The target is a DUF433 domain-containing protein from Xenococcus sp. PCC 7305.

Target sequence: MFSTIKLEDYFDFYSANDIRLKGHRVGIENILDYYLEGYTPEEINGNLPSLSLEEIHATITYYLHNRPQIDTYLADLTEDREQRYQEFYVNPPAIVRKLQAEMARRVTKKR

Starting nanobody, numbered sequentially along the chain: QVQLVESGGGLVQPGRSLRLSCAASGYIDNIYFEAWYRQAPGKQRELVASIIFDNIKLYADSVKGRFTISRDNGKNTVYLQMNSLKPEDTAVYYCNVGNKRYWGQGTQVTVSS

Predicted structure:
Amino acid sequence: MFSTIKLEDYFDFYSANDIRLKGHRVGIENILDYYLEGYTPEEINGNLPSLSLEEIHATITYYLHNRPQIDTYLADLTEDREQRYQEFYVNPPAIVRKLQAEMARRVTKKR
Amino acid sequence: QVQLVESGGGLVQPGRSLRLSCAASGYIDNIYFEAWYRQAPGKQRELVASIIFDNIKLYADSVKGRFTISRDNGKNTVYLQMNSLKPEDTAVYYCNVGNKRYWGQGTQVTVSS
């Protein structure tokens, strides 16, 4: 009797914007960004040495099987990342505001 | 252009069941996320259940084993089966399709004796 493995078993699905390889902190977008720039699985493995070739191939296969949906997922990730970046600049955390204020005081005191 | 219509809410006694439905009025392409959210008075909206990539189902810890999300074969309607309802399940329930892109108007669920 052959065991069966479903392709989605290679991943942890945390949210609409967070899909990672199981057992890793590596999001599928990290692999797929290389793939979409023309990198081979072996070249991706060279840049992400903690991953196996099996995990890299599984991610590419999952992408190719679900291309329209994963293209939308990747676009949503890019949009979400840009929105959080803009929010950080407009309303930075209190610790960042304190550091920015401290650096500004140091600059004005050197004159 | 696409409208989502929730139905199936109401007033029920603790321990009873309700089934919520969310019907889409038009075609939505490339959907990978469908979900039910709820918002109780004075609280933030919270994710209750979701379907990711057609077959991965996620649930909030507070509803696991009691609630089930599903979709019909035509993929036009998303359901939330709510069993063993508790007073703390009282909220307005919202359907979301397309990772926050389309929202329904909400349906009230009230669990009270």

All structures and effects on binding here are a computer model's best guesses, not measurements.

## Variant 1: I52L

The binder's I52, in CDR2, rests against target F13 and S15. Swapping it for leucine gives a design that ranks far worse than the start, and the model cannot place it on the target with confidence. Leucine is the same size but branches differently, so shape may matter in this setting, though no reliable contacts are available to show how.

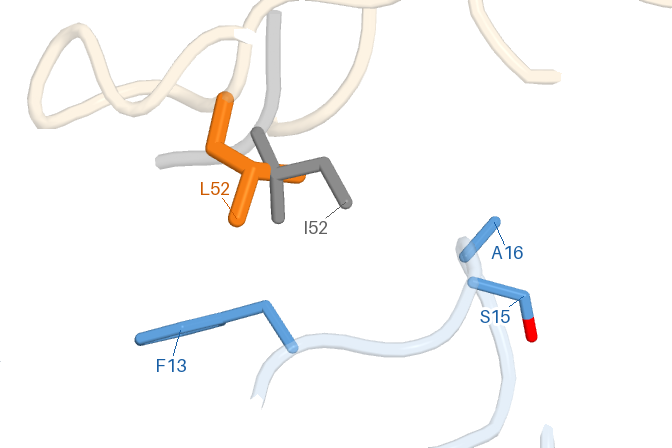
I52L overlaid on the earlier design's pose near target F13, S15 and A16, with the old side chain gray, the new one orange and target residues blue. In every panel, a dashed line is a polar contact in that particular model; only those that persist from model to model count as bonds in the text.

## Variant 2: I52F + F53E

Position 52 now gets an aromatic ring, while its neighbor F53, which touches target I19, Q69 and I70, becomes glutamate. Predicted binding is far weaker, with no dependable pose. A charge between two target isoleucines is probably costly, but the extra bulk at 52 could also be responsible.

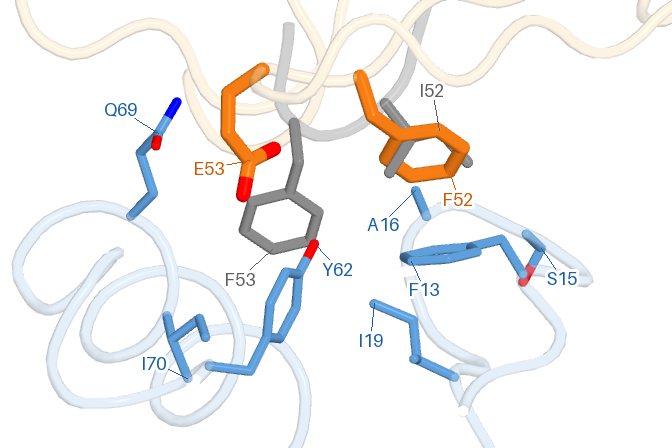
I52F + F53E on the earlier pose, with target F13, S15, I19, Q69 and I70.

## Variant 3: N30T + Y32N

In CDR1, N30 touches target P68. Y32 lies against target A16, Q69, T72, Y73 and D76, and hydrogen bonds to D76 and the A16 backbone. Changing both ranks worse than the start and leaves the binder's placement uncertain. Asparagine can hydrogen bond, but is probably too short to cover the surface that tyrosine does.

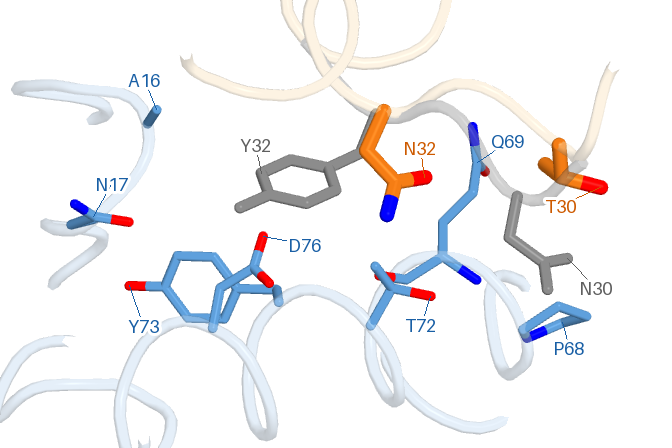
N30T + Y32N on the earlier pose, beside target A16, P68, Y73 and D76.

## Variant 4: Y32S + N99K

The same tyrosine becomes serine, and lysine replaces CDR3's N99, which touches target A16 and hydrogen bonds to N17 and D76. This variant ranks far worse, and no convincing complex emerges. Lysine might seem a natural partner for D76, but any attraction apparently cannot offset losing the ring and the original hydrogen bonds.

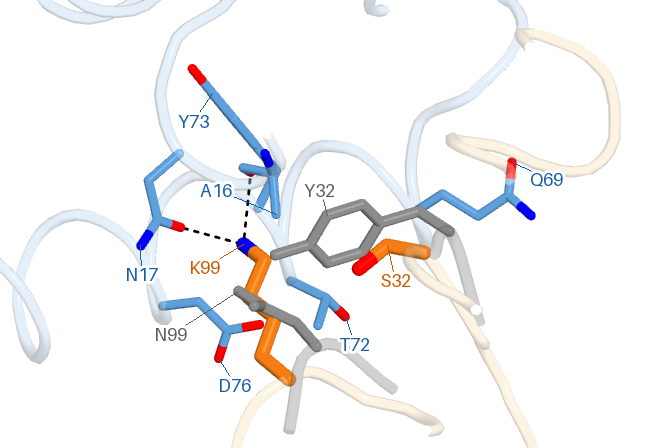
Y32S + N99K with target A16, N17, Y73 and D76.

## Variant 5: F53W + L58A

Tryptophan enlarges the CDR2 ring that meets target I19, Q69 and I70, while alanine trims L58, which only grazes target F13 and Y14. The pair is predicted to bind far more weakly than the start. The pose is unreliable, so crowding at position 53 is only a guess, and L58A may contribute.

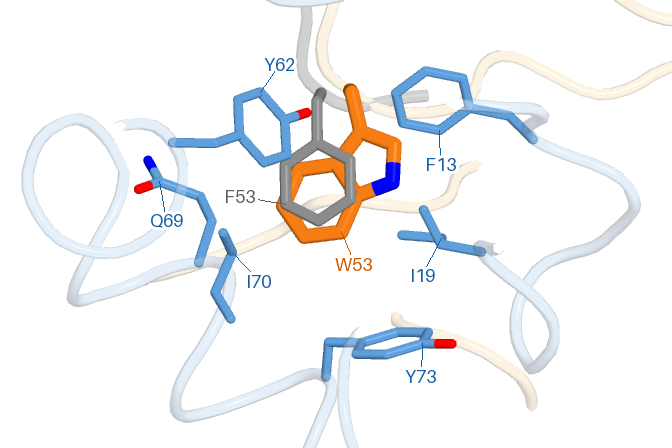
F53W among target F13, I19, Y62, Q69, I70 and Y73.

## Variant 6: N55V

N55 in CDR2 hydrogen bonds to target E8, which a valine side chain cannot do. The mutation ranks far better, making this the best design so far, and it is carried forward.

V55 rests against E8, while binder I56 loses its E8 contact and N99 loses its hydrogen bond to target D76. These changes do not explain the gain. Perhaps valine favors a loop shape that suits the target.

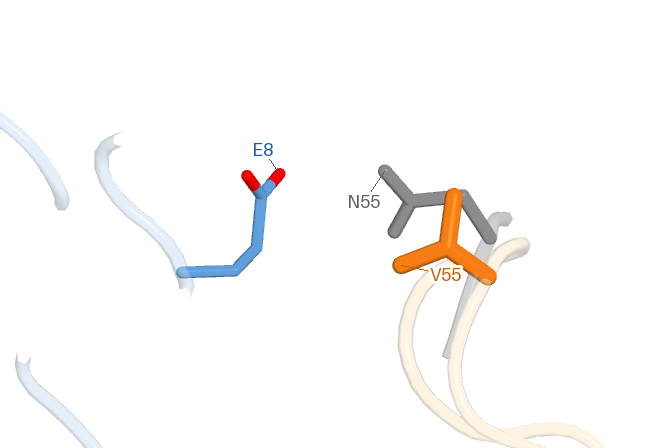
N55V next to target E8.

## Variant 7: Y32K + I52S + G98R + R101T

These mutations span all three CDRs. They replace Y32 with its broad contact, I52 against target F13 and S15, G98 at the fringe of target D76, and R101, which forms a salt bridge with D76. The result ranks far worse than the N55V design and has no trustworthy pose. Stripping out ring, hydrophobic and charged contacts together is probably too much, though no single mutation can be blamed.

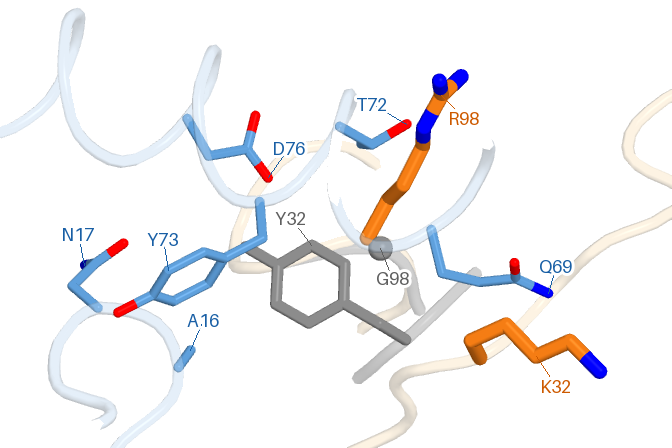
Y32K and G98R on the earlier pose, near target A16, T72, Y73 and D76.

## Variant 8: F33L + R101Q

Leucine replaces CDR1's F33, which touches target A16, and glutamine replaces R101, the charged partner of target D76. Binding is predicted to be far weaker, and the model finds no clear arrangement. Neutral glutamine cannot keep the salt bridge, a plausible cause, although losing the ring at 33 may matter as well.

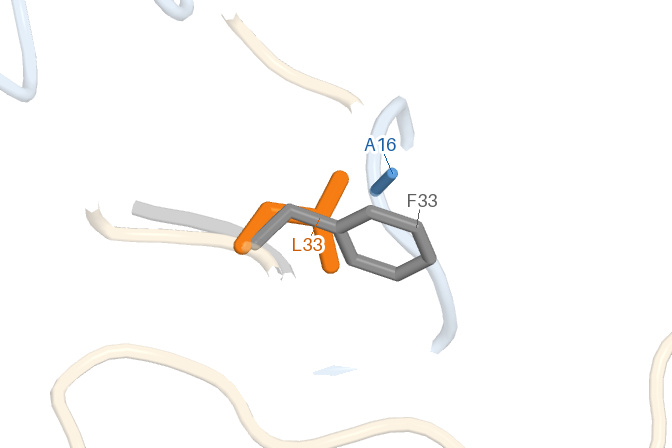
F33L on the earlier pose, beside target A16.

## Variant 9: F53Y + R101H

F53 gains a hydroxyl where it meets target I19, Q69 and I70, and histidine takes over from R101 opposite target D76. This pair ranks far worse than the best design so far, with its position on the target unresolved. Histidine is shorter than arginine and mostly uncharged, so it is probably a poor partner for D76. The hydroxyl may also suit its partly hydrophobic surroundings badly.

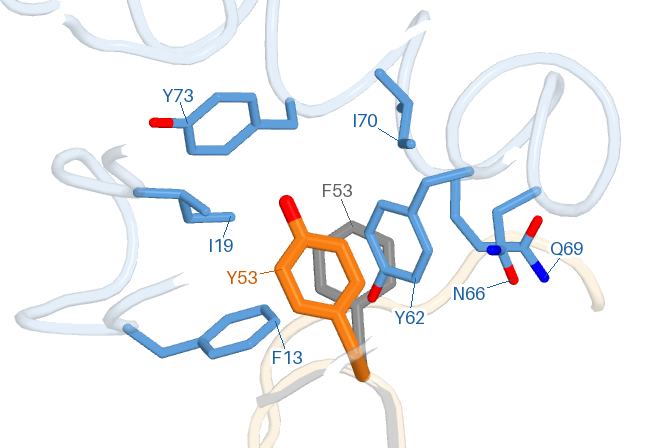
F53Y on the earlier pose, among target F13, I19, Y62, Q69 and I70.

## Variant 10: I31V + F33W + L58I + N99G

Before these mutations, binder I31 brushes target Q69, F33 touches A16 and L58 touches Y14. Binder N99 contacts A16 and hydrogen bonds to N17. The combination ranks worse.

Several new contacts appear: the V31 backbone hydrogen bonds to Q69, W33 reaches S15 as well as A16, and binder K100 forms a salt bridge with target D80. However, K100 also sits near the like charge of target R84, I58 only skims F13, and G99 gives up the N17 bond. Binder Y32 loses A16, and I52 loses S15. The losses seem to outweigh the additions.

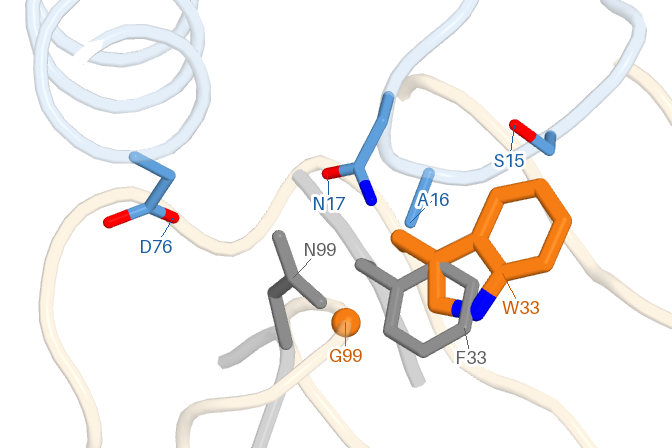
F33W and N99G with target S15, A16, N17 and D76.

## Variant 11: Y32G + I52L

Glycine removes the Y32 side chain that spans target A16 and the helix from Q69 to D76, and leucine again replaces I52 beside target F13 and S15. The variant ranks far worse and cannot be docked reliably. Losing the ring and loosening CDR1 is a likely cause, but the effect cannot be separated from that of I52L.

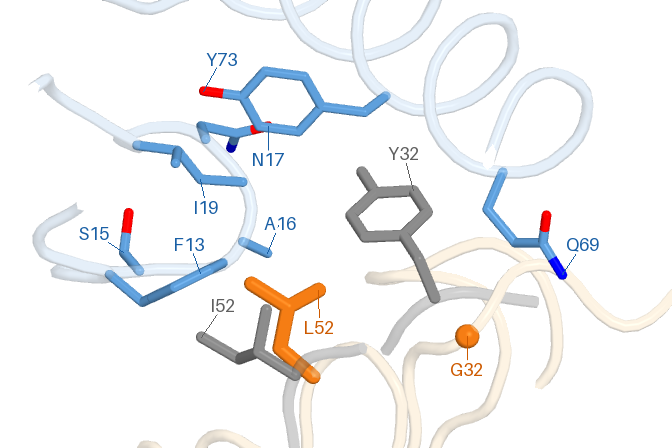
Y32G + I52L on the earlier pose, with target F13, S15, A16, Q69 and Y73.

## Variant 12: N30S + I52L

Serine shortens N30, which touches target P68, and I52 becomes leucine at its contact with target F13 and S15. This pair is predicted to bind more tightly, so both mutations join N55V in the best design so far.

S30 keeps the P68 contact, and L52 now meets S15 and A16. That modest shift does not explain the improvement. Since I52L alone ranks far worse in the starting design, its effect appears to depend on its company: S30, V55 or both.

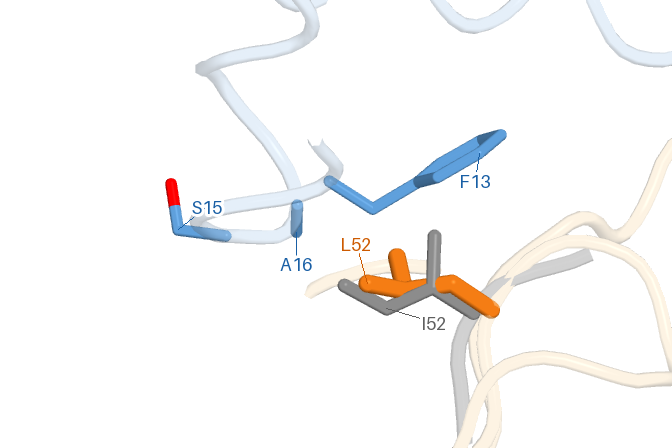
I52L with target F13, S15 and A16.

## Variant 13: G98N

G98 in CDR3 makes only glancing contact with target D76. With asparagine there, the design ranks worse than variant 12.

N98 merely brushes target T72 and D76, but contacts shift elsewhere. Binder Y32 and L52 both leave A16, and Y32 loses its hydrogen bond to that backbone. Meanwhile, L52 gains target F13, F53 gains Y73 and R101 gains T72. The added side chain may nudge the binder's seating while contributing little itself.

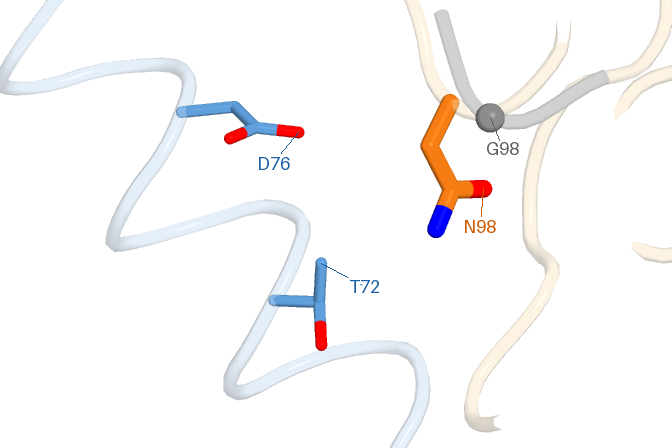
G98N near target T72 and D76.

## Variant 14: F33Y + F53M + K57N + G98N

In the best design so far, F33 touches target A16, and F53 sits against F13, I19, Q69 and I70. Binder K57 has no consistent partner, and G98 skims D76. Together, the four mutations rank better, and all are carried forward.

Y33 stays on A16. M53 contacts target F13, Y62, N66, Q69 and I70, while N57 touches F13 and hydrogen bonds to the backbone of F13 and Y14. Binder L52 and V55 also close in on F13, and L52 reaches I19, although Y32 and L52 again leave A16.

Flexible methionine and the new backbone bonds plausibly seat CDR2 more snugly, but neither is tested alone. N98 remains marginal and ranks worse by itself, so it may just be a passenger.

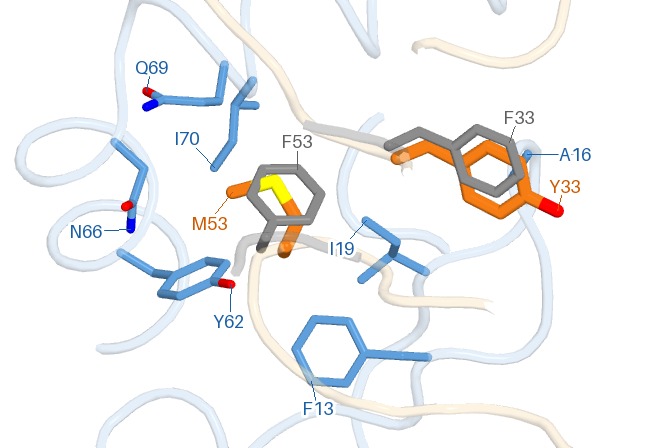
F33Y and F53M with target F13, A16, Y62, N66, Q69 and I70.

## Variant 15: I31M + K100P

Methionine replaces I31, at the edge of target Q69. Proline replaces CDR3's K100, which forms a salt bridge with target D80 and a hydrogen bond with Q83. Predicted binding is far weaker than for variant 14, and the pose becomes uncertain. Proline can make neither interaction and restricts the backbone, so it is the likelier culprit, though I31M cannot be excluded.

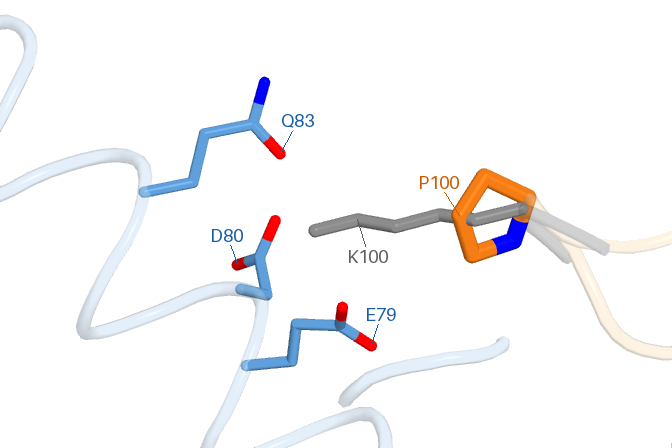
K100P on the earlier pose, near target E79, D80 and Q83.

## Variant 16: M53Y

A ring returns to position 53, where methionine touches target F13, Y62, N66, Q69 and I70. This single mutation ranks far worse.

Y53 keeps F13 but otherwise meets a different patch, target S15, A16, I19 and Y73, and hydrogen bonds to the backbone of S15 and A16. Binder N57 loses its bond to the F13 backbone, L52 loses I19 and Y32 loses Q69. Tyrosine seems to make its own contacts at its neighbors' expense.

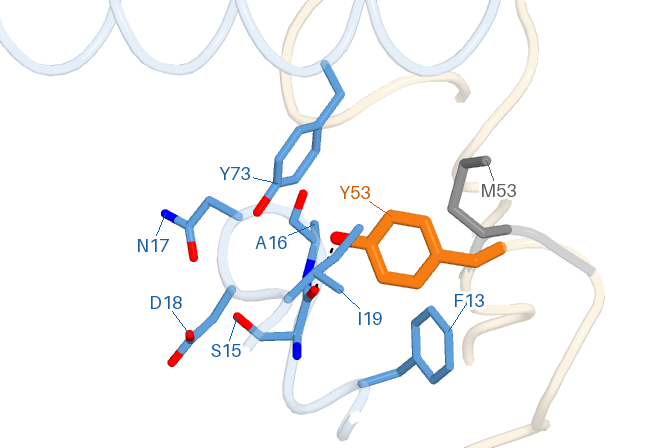
M53Y with target F13, S15, A16, I19 and Y73.

## What this target wants

The best design overall is variant 14, which carries N30S + F33Y + I52L + F53M + N55V + K57N + G98N. It ranks far better than the start, and its interface is predicted with confidence.

Final sequence: QVQLVESGGGLVQPGRSLRLSCAASGYIDSIYYEAWYRQAPGKQRELVASILMDVINLYADSVKGRFTISRDNGKNTVYLQMNSLKPEDTAVYYCNVNNKRYWGQGTQVTVSS

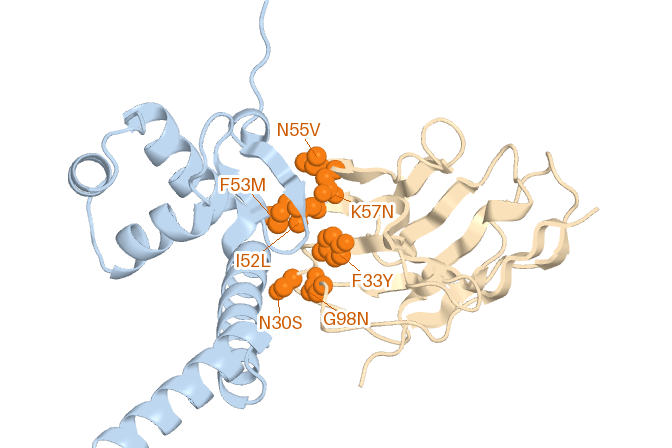
The final complex, with the target pale blue, the binder pale orange and side chains that differ from the start as orange spheres.

In CDR2, the predictions favor moderately sized hydrophobic side chains around target F13. L52 also covers S15 and I19, and M53 extends toward Y62 and I70. Valine at 55 is the only mutation that improves the ranking alone. Beside them, a short polar N57 hydrogen bonds to the target's strand backbone.

In CDR1, the favored design keeps Y32 along the target helix from Q69 to D76, with a ring at 33 against A16 and a small polar residue at 30 against P68. In CDR3, N99 touches A16, while positive K100 and R101 pair with target D80 and D76.

The predictions argue against tyrosine at 53 and, less directly, tryptophan or glutamate there. Every variant that replaces Y32, N99, K100 or R101 also ranks worse, though always alongside other mutations. Extra hydrogen bonds are no guarantee of tighter predicted binding when they displace existing contacts, and mutations such as I52L need to be judged in the sequence that will carry them.